# Mutations at the interface between a nanobody and HPr

The target was the phosphocarrier protein HPr, from the Terrabacteria group.

Target sequence: MKETTVMVNNKVGLHARPASLFVQAAAKYSSNIQVSCKDPDTKELREANAKSILGVLTLGVFQGMDITIKADGEDEAQAVEVLAELVKNNFGED

Starting nanobody, numbered sequentially along the chain: QVQLQESGGGLVQPGGSLRLSCAASGTAIDDLSMGWYRQAPGKERELVASIVLEDYTKYAESVEGRFTISRDNVKNTLYLQMNSLKPEDTAMYYCRDFNYGSWGQGTQVTVSS

Backbone model:
Amino acid sequence: MKETTVMVNNKVGLHARPASLFVQAAAKYSSNIQVSCKDPDTKELREANAKSILGVLTLGVFQGMDITIKADGEDEAQAVEVLAELVKNNFGED
Amino acid sequence: QVQLQESGGGLVQPGGSLRLSCAASGTAIDDLSMGWYRQAPGKERELVASIVLEDYTKYAESVEGRFTISRDNVKNTLYLQMNSLKPEDTAMYYCRDFNYGSWGQGTQVTVSS
């Protein structure tokens, strides 16, 4: 299992097109991939399957939040690396 | 950014109904993941209902079957229809946007005989 934590810095967070791009990228890997966050206001812990658009949208990740990406499978290292880079590059948006 | 303002709270008897409104400005809400939270005195804020995409909704177990979240994209307004109200529903109700992390100011709901 591989995991990493990255900050979401794009303006719309993990919603709309960024969420779709994240889910599409996650779907390319055979690993089981979970994404989690902690609400900075309510302290609520939320987790979702990274390959589920409804799950990702329900996470409620906005700009400035950290997310933790966990991958478990044959391609876990590549999955974590690519998804973390997608987040770090603001999904090609600013 | 989005600015949110709740209205529609008030005093109601047990078994009654209220419809809360959350007027949004600054951006259209049709793209936003949104929800209603409530906070009773001495308690943490709790998620009551959320809506993502057009009509994908989720509810807290304590309100399922009694509350309905919806939105009107033309009026740019999020709603919470609250039916069969109980004293334990007494709380300050907050509208929240999950894309920007914005909160409204809150509207008080009091369920009392």

All structures and effects described here are computed predictions, unverified by measurement.

## The CDR3 loop

For Y100L, the predicted outcome was a loss of affinity. The tyrosine had only grazed target F62, and the leucine lay just as loosely against F62 and K11. Such faint contacts did not explain the loss, and the starting design remained the current lead.

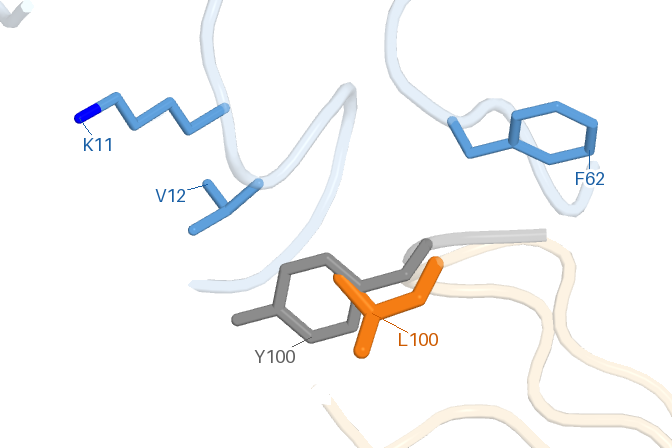
Y100L near target K11, V12 and F62, with the old side chain in gray, the new one in orange and target residues in blue. In every panel, a dashed line is a polar contact in that particular model; the text counts only contacts that most of the models share.

For the N99S variant, the modelled affinity held roughly steady. Serine rested against target H15 as asparagine had, suggesting that either small polar side chain could serve. The mutation was not kept.

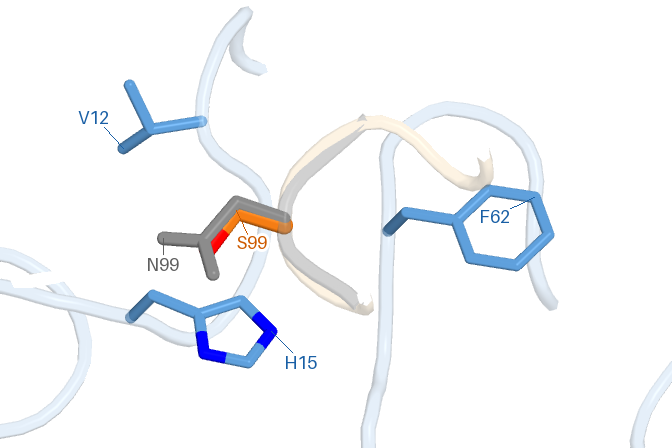
N99S beside target V12, H15 and F62.

The G101L variant was predicted to bind far less strongly. Glycine had been in marginal contact with target D41 and F62, whereas with leucine the complex could not be modelled reliably. A branched hydrocarbon may have been hard to accommodate near the charged aspartate.

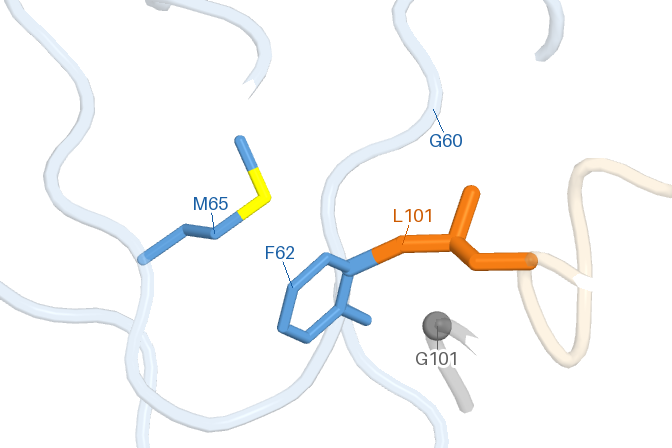
G101L with target G60, F62 and M65.

There was reason to expect that R96S made binding much weaker. The arginine had formed salt bridges with D39, on a target strand, and D41, in the adjoining loop. Serine, short and neutral, could not supply that charge pairing, and the variant had no dependable binding position.

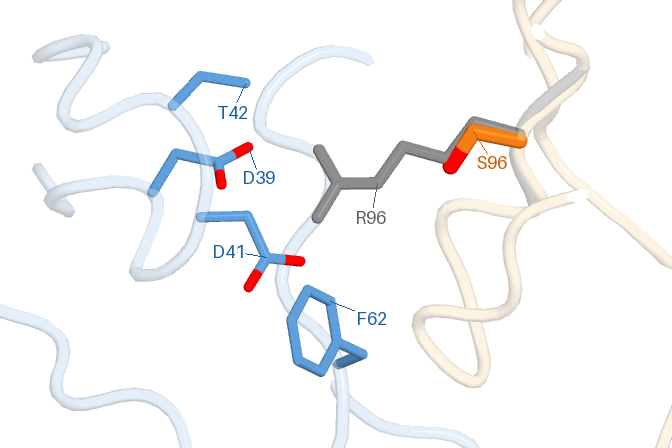
R96S laid onto the earlier design's pose, with target D39, D41, T42 and F62.

Per the model, R96N severely impaired recognition of the target. Its placement on HPr was likewise uncertain. Although an amide can donate hydrogen bonds, it probably lacked both the reach and the charge to replace arginine at target D39 and D41.

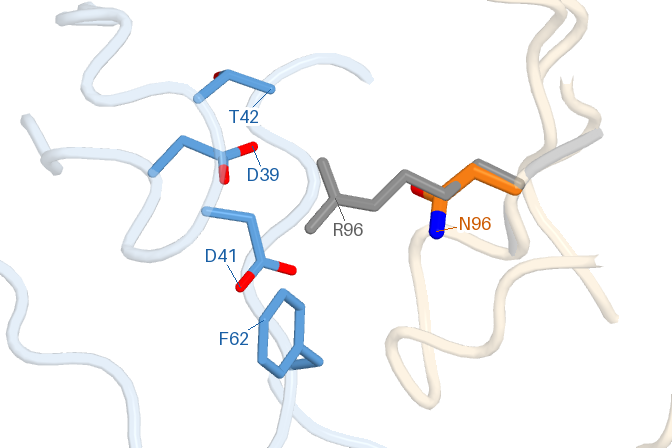
R96N superimposed on the earlier design's pose, near target D39, D41, T42 and F62.

The predicted result of F98W was a loss of affinity. Phenylalanine had lain against target G60 while its backbone hydrogen-bonded to H15. The tryptophan variant gave no trustworthy arrangement, perhaps because its larger ring system fitted poorly over the glycine, where the target backbone lies exposed.

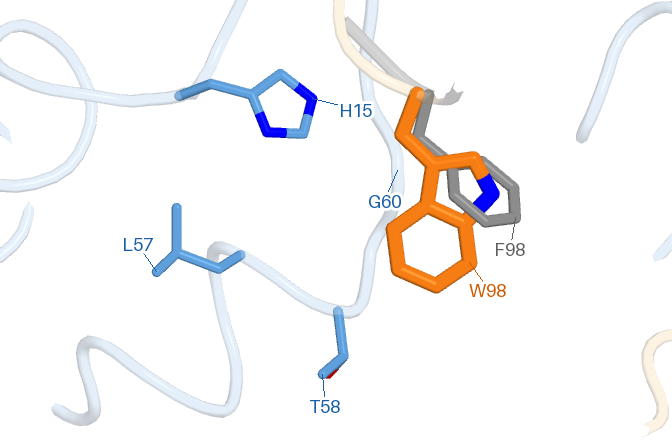
F98W among target H15, L57, T58 and G60.

With G101R, the computed affinity improved. Where glycine had scarcely reached target D41 and F62, arginine lay against both and formed a salt bridge with D41. Since leucine had fared so poorly here, the benefit probably came from a flexible chain ending in a positive charge rather than from bulk alone. This variant became the current lead.

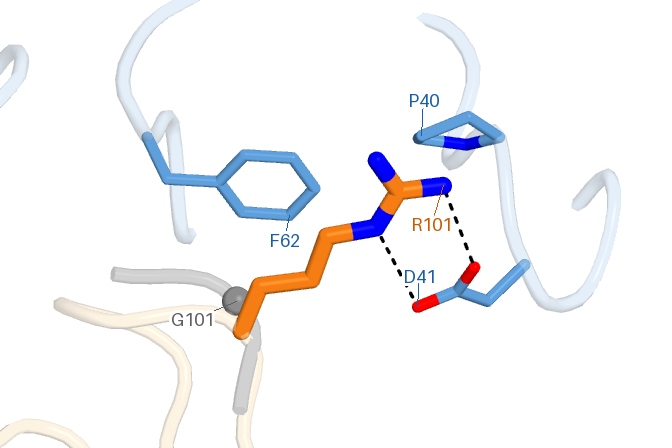
G101R alongside target P40, D41 and F62.

## The CDR2 and CDR3 contacts

The V52H variant, made on the new lead, was expected to bind less strongly. In CDR2, valine had sat against L57 on a target helix. Histidine met target T58 instead, and the nanobody's L53 lost its contact with target L54. The larger, more polar ring may have disturbed the fit to this mostly hydrophobic surface.

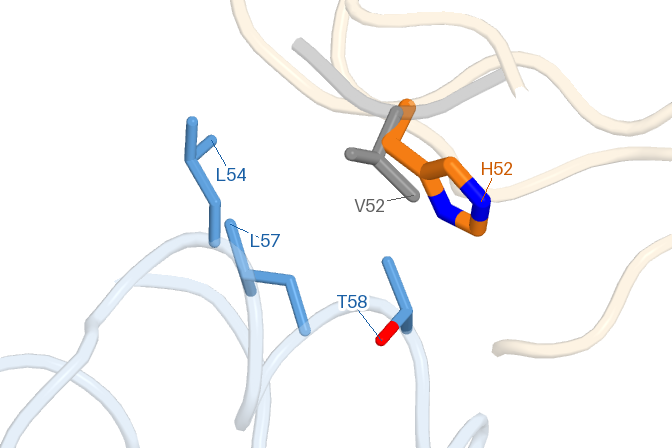
V52H facing target L54, L57 and T58.

The model gave reason to think that R96K made binding much weaker. Arginine had bridged to target D39 and D41 despite the like charge of target R46 nearby. Lysine preserved the charge, yet no convincing complex emerged. Together with the serine and asparagine variants, this suggested a need for arginine's length and broad guanidinium group, which can engage neighbouring carboxylates at once.

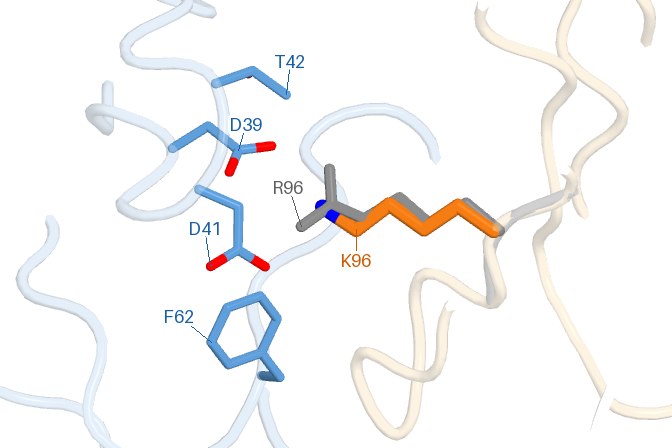
R96K placed on the earlier design's pose, with target D39, D41, T42 and F62.

According to the model, F98I impaired recognition. Isoleucine retained the contact with target G60, and the nanobody's V52 gained one with T58, but a hydrogen bond present in the lead between framework Y37 and target E44 disappeared. Hydrophobicity alone seemed insufficient, and a flat ring of phenylalanine's size may have suited the site better.

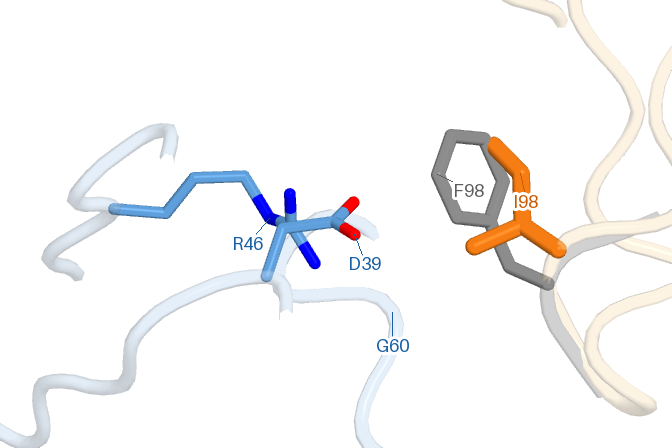
F98I near target D39, R46 and G60.

For R101S, the prediction was a loss of affinity. Serine still touched target F62, but offered D41 a hydrogen bond in place of the salt bridge. Elsewhere, the nanobody's V52 gained contact with target T58, while its Y37 lost the bond to E44 and its W103 no longer leaned on D41. The result was consistent with a preference for charge pairing, and the current lead kept R101.

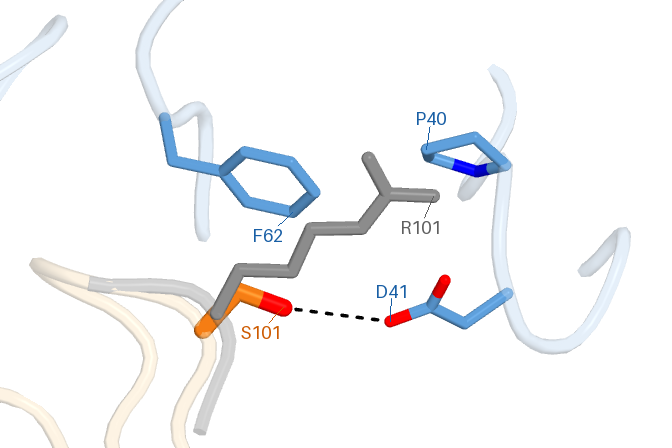
R101S next to target P40, D41 and F62.

## CDR1 and the neighbouring loops

For the S33Y variant, the predicted affinity rose. This CDR1 serine had only skimmed target H15 and L57. Tyrosine settled against T58 and G60, where the target helix gives way to a loop, and the nanobody's Y56 also gained contact with T58. The ring probably covered surface that serine was too small to reach. The mutation joined G101R in the current lead.

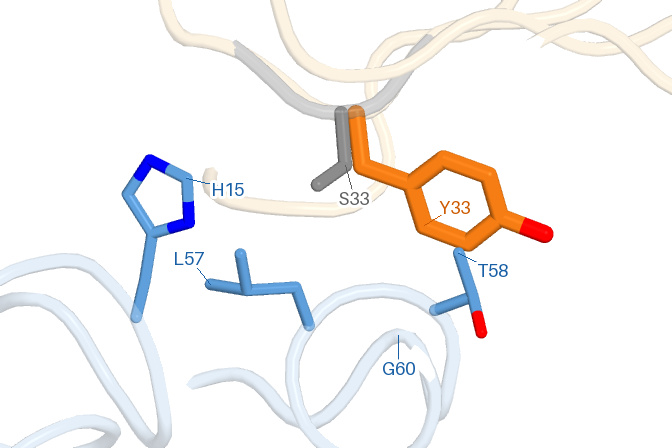
S33Y with target H15, L57, T58 and G60.

The F98N variant was computed to bind far less strongly. In the current lead, phenylalanine lay against target R46 as well as G60, whereas asparagine made only glancing contact with these residues, D39 and F62. Framework Y37 also stopped resting against target E44. A small polar amide presumably left the site underfilled, making this a costlier replacement than tryptophan or isoleucine.

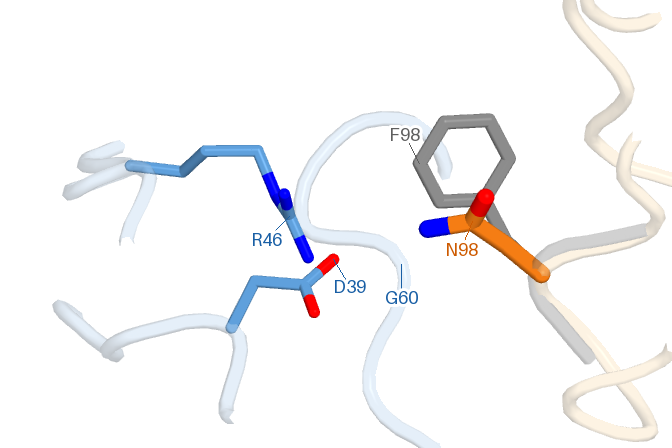
F98N beside target D39, R46 and G60.

There were grounds to expect that L32T made binding stronger. Leucine had hardly met target H15, but threonine fitted against it, although the nanobody's L53 lost contact with target L54. The shorter, partly polar side chain may have allowed CDR1 to sit more comfortably beside the histidine. L32T was carried into the current lead.

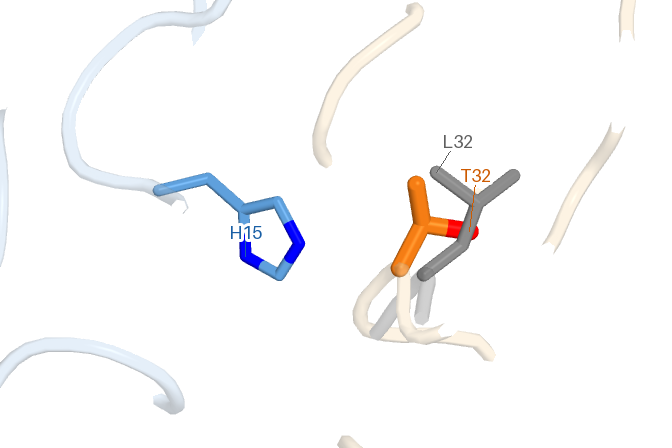
L32T next to target H15.

In the model, V52S greatly impaired recognition. Valine, by then seated against target T58, gave way to a serine that only brushed L57. The nanobody's E54 gained a hydrogen bond to the backbone of target A16, and both it and Y56 came against target L57. However, the nanobody lost the bond from Y37 to target E44, along with the contacts of L53 with target L57 and F98 with target G60. As with histidine, the result suggested that a compact hydrophobic residue helped to position CDR2 on the helix.

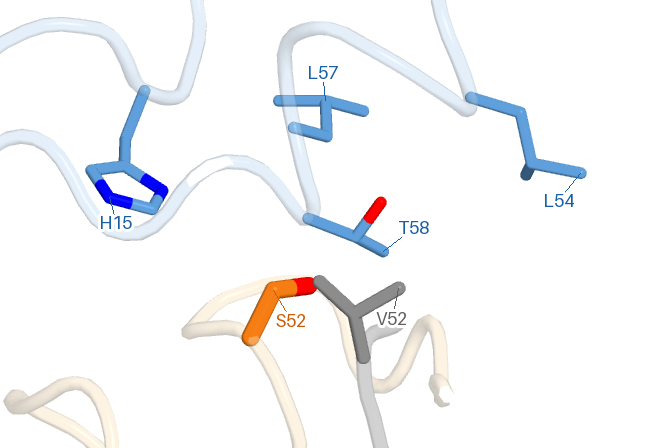
V52S with target H15, L54, L57 and T58.

The predicted outcome of the reversion Y33S was a large loss of affinity. Serine hydrogen-bonded to the backbone of target L57, replacing the ring's contacts with T58 and G60. The nanobody also gained a hydrogen bond from N99 to target H15, and contacts of L53 with target L54 and R101 with target P40. These additions apparently did not compensate for the surface that tyrosine had covered, and Y33 was retained.

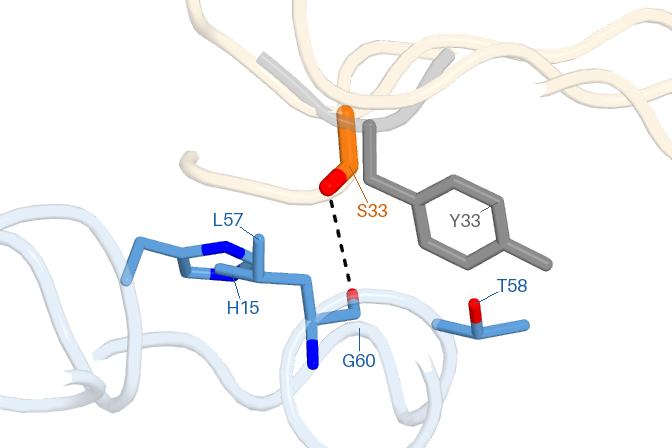
Y33S among target H15, L57, T58 and G60.

## The complete interface

The best design overall combined L32T, S33Y and G101R. Its interface was modelled with confidence, and it was predicted to bind far more strongly than the starting nanobody.

Final sequence: QVQLQESGGGLVQPGGSLRLSCAASGTAIDDTYMGWYRQAPGKERELVASIVLEDYTKYAESVEGRFTISRDNVKNTLYLQMNSLKPEDTAMYYCRDFNYRSWGQGTQVTVSS

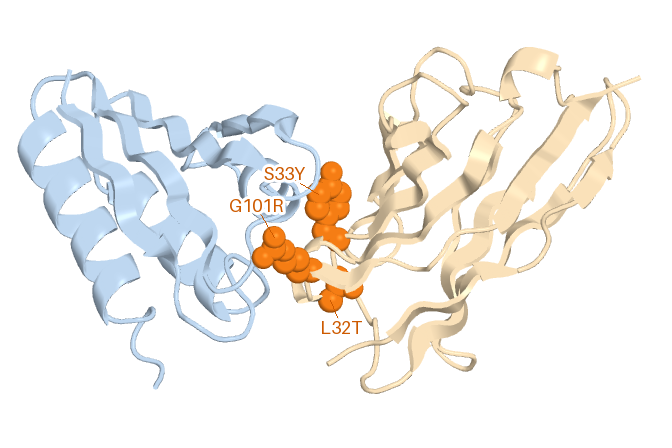
The whole final complex, with HPr in pale blue, the nanobody in pale orange and the side chains that differ from the start as orange spheres.

## What HPr asks of a binder

At target D39 and D41, the predictions favored arginine. The nanobody's R96 paired with both aspartates and tolerated none of serine, asparagine or lysine. R101 added a salt bridge to D41 while lying against F62, outperforming glycine, serine and especially leucine. Framework Y37 and W103 bordered this patch, hydrogen-bonding to target E44 and D41 respectively and both touching T42, although neither was varied.

Along the target helix and the loop beyond it, the predictions favored hydrophobic or aromatic side chains of matched size. These were valine at nanobody position 52 against T58, tyrosine at 33 over T58 and G60, and phenylalanine at 98 against R46 and G60. The nanobody's unvaried L53 and Y56 covered target L57 and L54. Beside target H15, modest polar residues were suitable, with threonine preferred to leucine at position 32 and asparagine or serine serving about equally at 99. Tyrosine was preferred to leucine at 100, for reasons the contacts left unclear.

The modelled results argued most strongly against replacing R96, placing leucine at 101, or putting small polar residues at 33, 52 or 98, even where new hydrogen bonds appeared. Histidine at 52 and tryptophan or isoleucine at 98 were also disfavored, suggesting that the shape of a side chain mattered as well as its general chemistry.